Designing a Two-Helix Minibinder Against an eL8/eL30/eS12/Gadd45-Domain Protein

An exposed phenylalanine, with a tyrosine right beside it in the chain, gives this target site its character. Positively charged arginine and lysine side chains surround the pair, so a binder here meets greasy aromatic surface and strong charge at close quarters. The target is a ribosomal protein eL8/eL30/eS12/Gadd45 domain-containing protein from the Terrabacteria group. Many members of this family bind RNA.

Target sequence: MDRILSNLGLAKRSGKIVSGAEMVIEGLRNNTVYLVFLASDTEKNTTKRISDKTTFYEVSLNKNYTSNDLSQAIGGKNVHVIGIMDRGFAKLLKE

Starting minibinder sequence: SAEEEALRRAEENLELRKRQFELYKRRMAELYQYLKRNGLFTGGGEEDFLERVERFKELMKDEIEDMEENVKRMRERVRRRRRGEGNQ

Both the complexes and the binding outcomes described here are computed from models, not measured in a laboratory.

On the target, the aromatic pair is Phe56 and Tyr57. The basic residues are Arg29, Arg49 and Lys53, and Asn30, Asp52 and Thr55 complete the site. The binder approaches with two helices. From helix 1, Arg17 lies against target Phe56. Helix 2 supplies the rest: binder Phe56 (which shares its number with the target's phenylalanine), Leu59 and Met60 all touch target Phe56, and Leu59 also reaches Asp52 and Thr55. Glu63 forms salt bridges with Arg29 and Lys53 and a hydrogen bond to Tyr57, while Asp66 forms salt bridges with Arg29, Arg49 and Lys53. Met67 rests against Arg29, and Asp62 sits near target Asp52, a pairing of like charges. Each mutant below changes one binder residue and is compared with the parent, the best design so far.

Mutant 1 is Arg79Ala, near the far end of helix 2. Computed binding stays about the same, and the parent is kept. Arg79 has no steady contact with the target, and neither does the alanine. Swapping a long, charged side chain for a small, neutral one probably matters little here because the position lies away from the interface.

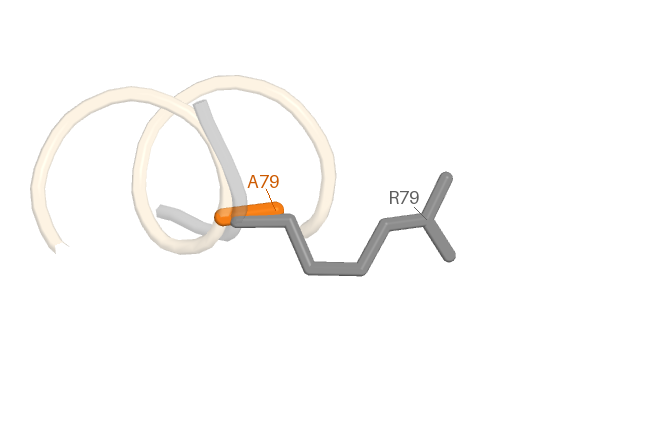
Arg79Ala on the binder, with the old side chain in gray and the new one in orange; target residues are shown in blue in these close-ups, but none is close enough to be drawn here. These views use one predicted model apiece and draw its polar contacts as dashes; some don't hold up in repeat predictions, and the text doesn't count them.

Mutant 2 is Glu63Gln, in the middle of helix 2. It is a far poorer predicted binder, so the parent stays. In the parent, Glu63 forms salt bridges with target Arg29 and Lys53, hydrogen-bonds to Tyr57 and lies against Phe56 and Tyr57. With glutamine, the model no longer settles on a reliable arrangement of the complex. Glutamine is close to glutamate in size and still polar, but it is neutral, so the lost negative charge is the likely reason.

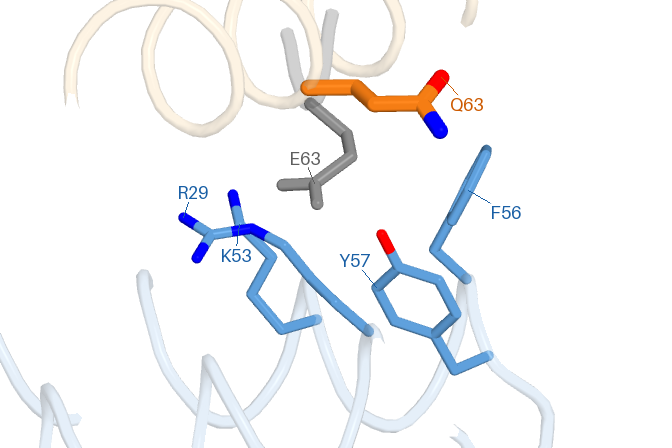
Glu63Gln on the binder, with target Arg29, Lys53, Phe56 and Tyr57.

Mutant 3 is Leu59Phe, one helical turn before Glu63. By the score it is inferior, and the parent is retained. Leu59 nestles against target Asp52, Thr55 and Phe56, whereas the phenylalanine cannot be placed with confidence. Both side chains are hydrophobic, so greasiness alone doesn't separate them; the larger aromatic ring may simply be too bulky for the space leucine fills.

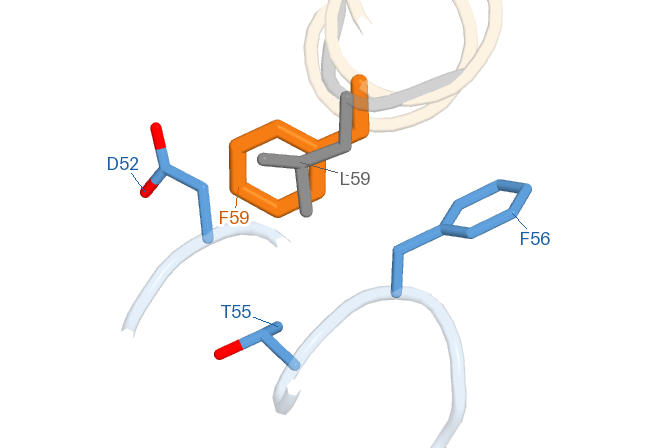
Leu59Phe on the binder, with target Asp52, Thr55 and Phe56.

Mutant 4 is Met60Gly, the neighbor of Leu59 on helix 2. Computed binding goes up by a large margin, and this design becomes the new parent. Met60 lies against target Phe56, while glycine, having no side chain, only grazes it. Other contacts shift too: Asn13 gains a hydrogen bond to target Asn30, and Arg17 gains one to Asn31 and moves from Phe56 to Tyr57. The close approach of Asp62 to target Asp52 also disappears. Removing bulk at position 60 may let the two surfaces fit together better, though the model can't say which of these shifts matters most.

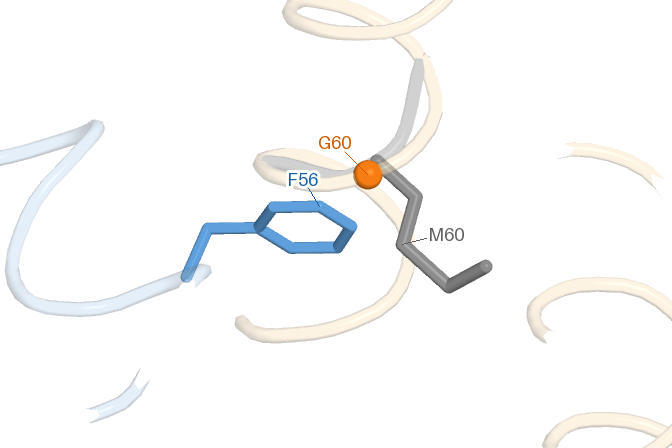
Met60Gly on the binder, with target Phe56.

Mutant 5 is Glu63Gln again, now in the parent that carries Gly60. The mutation is again computed to be strongly unfavorable, and the parent is unchanged. Glu63 still has its salt bridges to target Arg29 and Lys53, its hydrogen bond to Tyr57 and its contact with both aromatics. Glutamine once more leaves the complex without a trustworthy model. The repeat suggests that the need for a negative charge here doesn't depend on what occupies position 60.

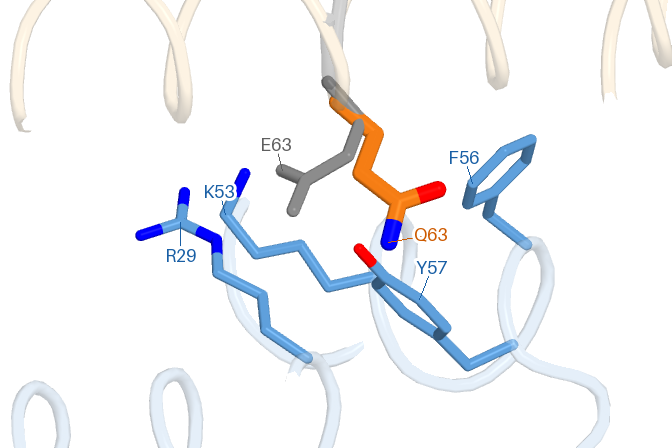
Glu63Gln on the binder, laid onto the earlier design's pose, with target Arg29, Lys53, Phe56 and Tyr57.

Mutant 6 is Glu63Asn, at the same position. It is expected to reduce affinity greatly, and the parent stands. Asparagine is polar but neutral, and it is shorter than glutamate. The model loses its grip on how this variant binds, so the salt bridges to Arg29 and Lys53 have no dependable replacement. The missing charge again offers the simplest explanation, with the shorter reach possibly adding to it.

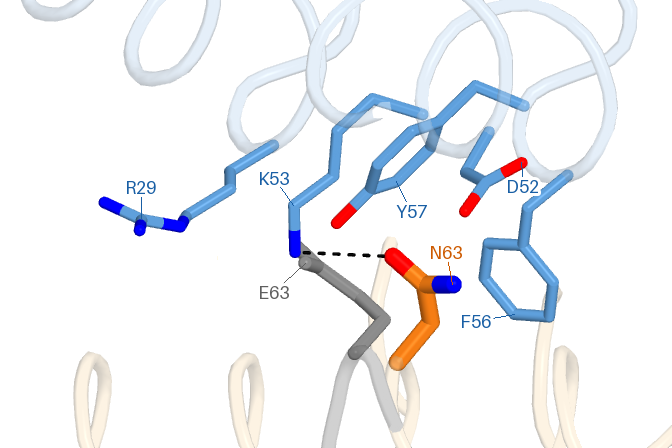
Glu63Asn on the binder, with target Arg29, Asp52, Lys53, Phe56 and Tyr57.

Mutant 7 is Glu63Met. By the score it is far inferior to the parent, which remains in place. Methionine could in principle suit the neighboring Phe56 and Tyr57, since it is hydrophobic and similar in length to glutamate. Yet the modeled complex becomes uncertain here as well. Greasy contact with the aromatics probably can't make up for leaving the positive charges of Arg29 and Lys53 without a partner.

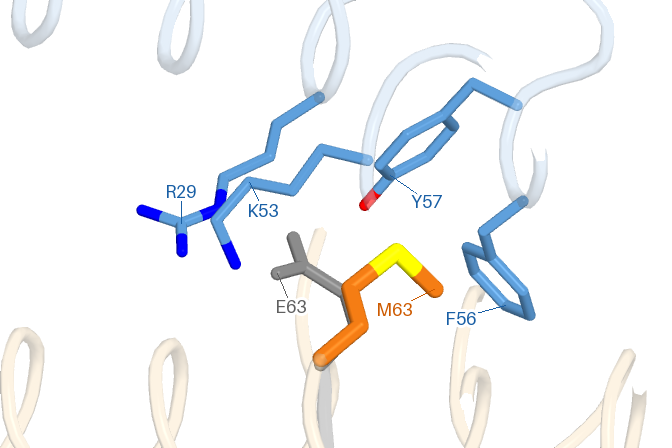
Glu63Met on the binder, laid onto the earlier design's pose, with target Arg29, Lys53, Phe56 and Tyr57.

Mutant 8 is Arg81Ser, close to the end of helix 2. There is no real change in computed binding, and the parent carries on. Neither the arginine nor the serine makes steady contact with the target. As at position 79, distance from the site is the likely reason that losing a positive charge has so little predicted effect.

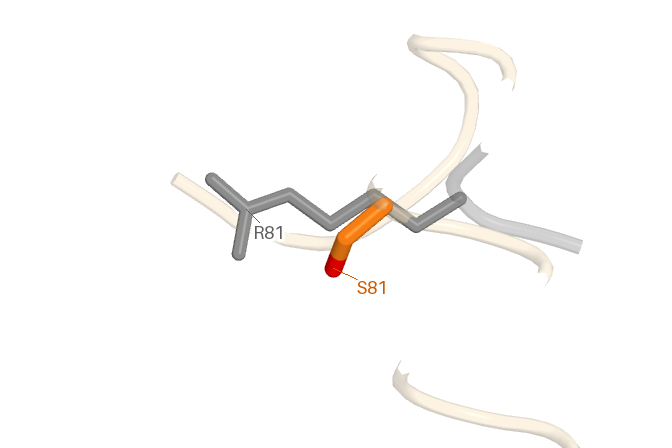
Arg81Ser on the binder, with no target residue close enough to be drawn.

Mutant 9 is Arg55Tyr, near the start of helix 2. This is a much poorer predicted binder, and the parent is kept. Arg55 makes only slight contact with target Asp52, and tyrosine leaves the model without a firm answer for the complex. Arginine's positive charge suits the negative aspartate, and tyrosine lacks it. Even so, such a light contact doesn't fully account for so large a drop.

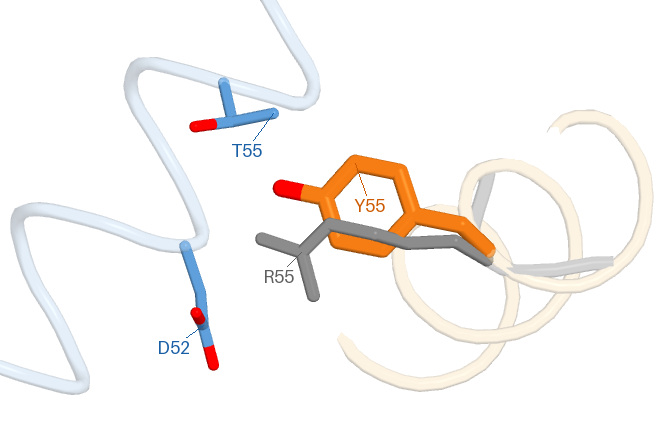
Arg55Tyr on the binder, laid onto the earlier design's pose, with target Asp52 and Thr55.

Mutant 10 is Glu63Lys. Computed binding goes down sharply, and the parent holds its place. This mutation reverses the charge at position 63 instead of merely removing it. Where glutamate pairs with target Arg29 and Lys53, lysine brings a third positive charge, and no reliable complex emerges. Repulsion between like charges is a natural inference.

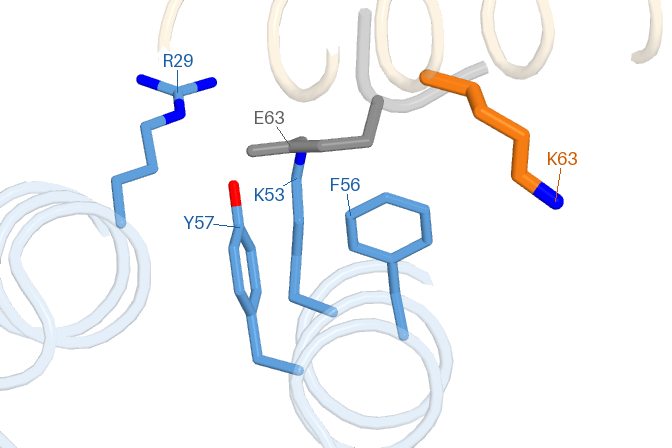
Glu63Lys on the binder, with target Arg29, Lys53, Phe56 and Tyr57.

Mutant 11 is Asp66Asn, just under one turn beyond Glu63. It is computed to be highly unfavorable, leaving the parent as it was. Asp66 forms salt bridges with target Arg29, Arg49 and Lys53. Asparagine has nearly the same size and shape but no charge, and the model can't place it with any certainty. So close a match in size points to charge as the probable cause.

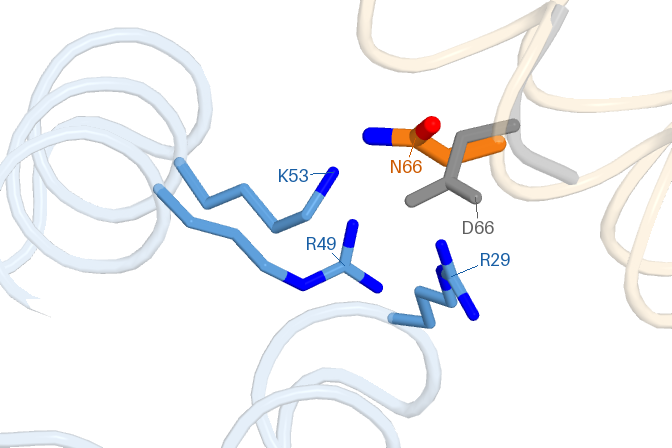
Asp66Asn on the binder, laid onto the earlier design's pose, with target Arg29, Arg49 and Lys53.

Mutant 12 is Asn70Gly, one turn past Asp66. It ranks as a poorer predicted binder, and the parent remains. Asn70 lightly touches target Arg29, and glycine gives up that contact. The hydrogen bond from Arg17 to target Asn31, over on helix 1, is lost as well. Losing a polar side chain beside Arg29 may contribute, but the contacts don't settle how much each change matters.

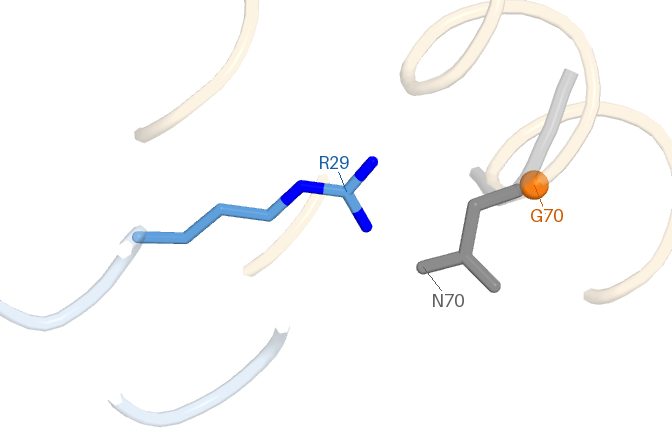
Asn70Gly on the binder, with target Arg29.

Mutant 13 is Phe56Thr, on helix 2 of the binder. It is expected to reduce affinity, and the parent goes forward unaltered. The binder's Phe56 lies against the target's Phe56, ring near ring, while threonine only brushes it. Arg17 moves onto target Phe56 but loses its hydrogen bond to Asn31. Threonine is smaller and not aromatic, so it probably covers the target's phenylalanine less well.

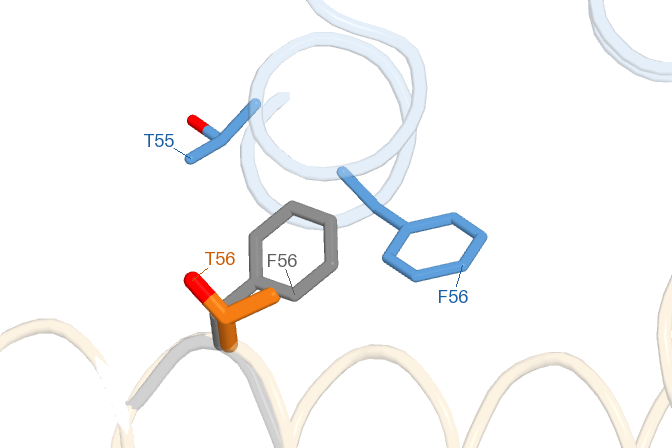
Phe56Thr on the binder, with target Thr55 and Phe56.

Mutant 14 is Asp66Ser. By the score it is far inferior, and the parent is not replaced. Serine keeps a hydrogen bond to target Arg29, but the salt bridges to Arg29, Arg49 and Lys53 are gone. Together with the asparagine result, this suggests that polarity alone is not enough at position 66 and that a negative charge is what the basic cluster calls for.

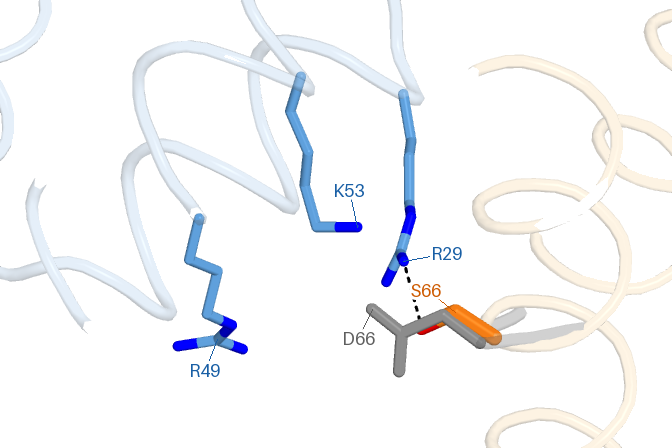
Asp66Ser on the binder, with target Arg29, Arg49 and Lys53.

Mutant 15 is Arg55Leu. Computed binding falls a long way, and the parent is retained. Leucine, like tyrosine before it, takes away the positive charge that lies near target Asp52, and again the complex can't be modeled with confidence. The two results agree that arginine is preferred over these neutral side chains, although its slight contact still leaves the size of the loss partly unexplained.

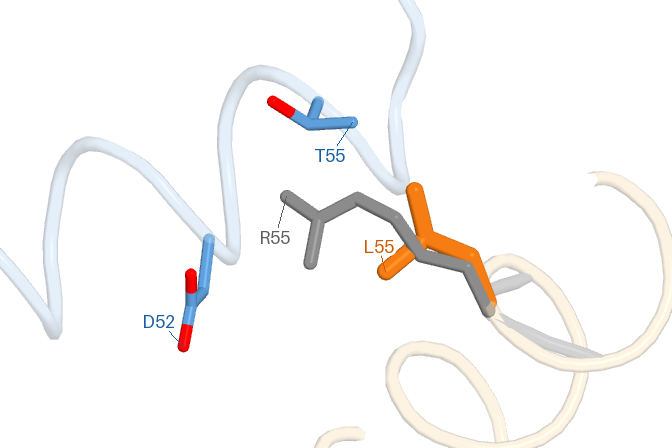
Arg55Leu on the binder, laid onto the earlier design's pose, with target Asp52 and Thr55.

Mutant 16 is Gln20His, on helix 1. It is a better predicted binder and becomes the new parent. Neither glutamine nor histidine has a steady contact with the target, so any benefit must be indirect. Nearby, Asn13 now hydrogen-bonds to the backbone of target Arg29, and Arg17 leans on Phe56 while losing its hydrogen bond to Asn31. These shifts accompany the gain but don't clearly explain it. They do show that the Arg17 to Asn31 bond is not essential to a good prediction.

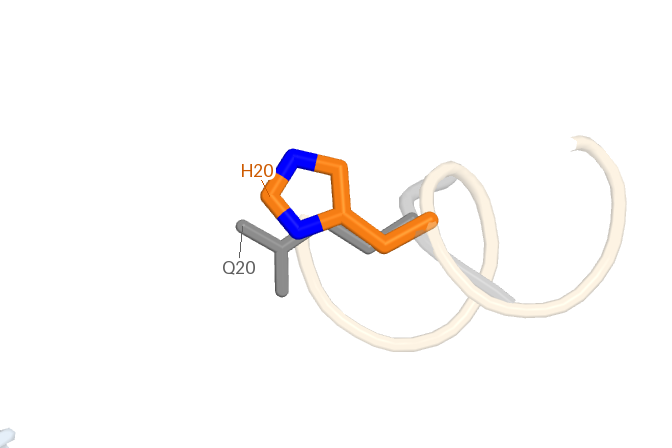
Gln20His on the binder, with no target residue close enough to be drawn.

Mutant 17 is Arg17Thr, one turn before His20 on helix 1. The mutation is computed to be favorable, and the design carrying it replaces the parent. Arg17 touches target Phe56 and Tyr57; the shorter threonine keeps the contact with Phe56 and gives up the one with Tyr57. Fewer contacts would not suggest a gain. One possible reason is that a neutral side chain is easier to accommodate than a positive one near a site rich in arginine and lysine.

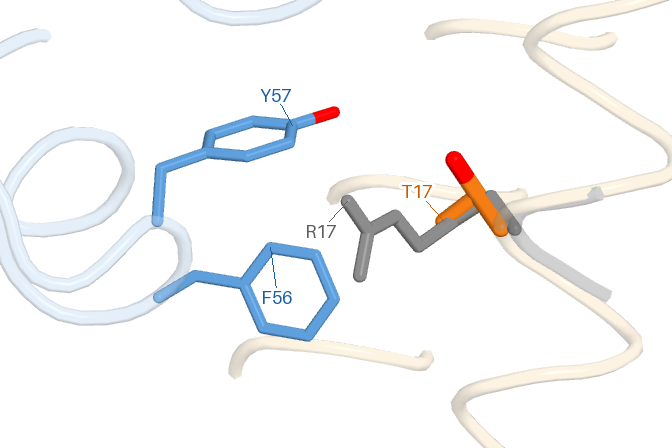
Arg17Thr on the binder, with target Phe56 and Tyr57.

The best design overall is therefore the one that combines Met60Gly, Gln20His and Arg17Thr. It is a far better predicted binder than the starting minibinder, and its interface is modeled with confidence.

Final minibinder sequence: SAEEEALRRAEENLELTKRHFELYKRRMAELYQYLKRNGLFTGGGEEDFLERVERFKELGKDEIEDMEENVKRMRERVRRRRRGEGNQ

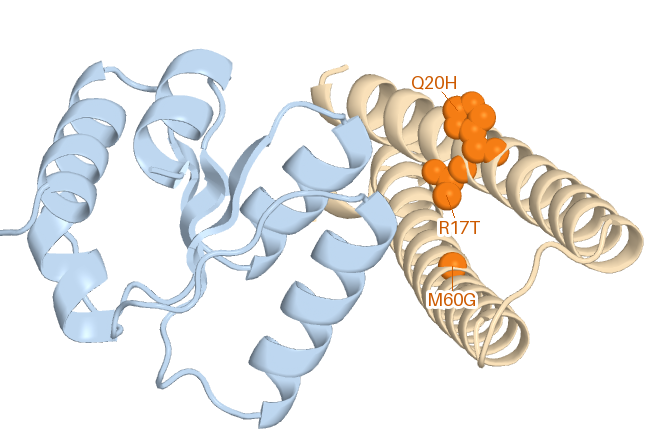
The whole final complex, with the target in pale blue, the binder in pale orange and the side chains that differ from the start shown as orange spheres.

What this target wants from a binder, as far as the predictions show, is negative charge set beside hydrophobic contact. Helix 2 carries most of the interface. Position 63 favors glutamate, facing target Arg29, Lys53 and Tyr57: neutral polar, hydrophobic and positively charged replacements all fare much worse. Position 66 favors aspartate, facing Arg29, Arg49 and Lys53, and neither asparagine nor serine can stand in for it.

Around target Phe56, the predictions favor an aromatic side chain at position 56 over threonine, and leucine at position 59 over the larger phenylalanine. More bulk is not always better, since glycine at position 60 greatly outranks methionine. Arginine at position 55 is preferred over tyrosine or leucine, probably in part for its charge near Asp52, and asparagine at position 70 is preferred over glycine.

On helix 1, threonine at position 17 is favored over arginine, and histidine at position 20 over glutamine, though the second preference has no clear contact behind it. Positions 79 and 81 tolerate the small replacements tried, so they offer little predicted leverage. The main things to avoid are neutralizing or reversing the acidic residues that face the basic cluster, and crowding the space around the target's phenylalanine.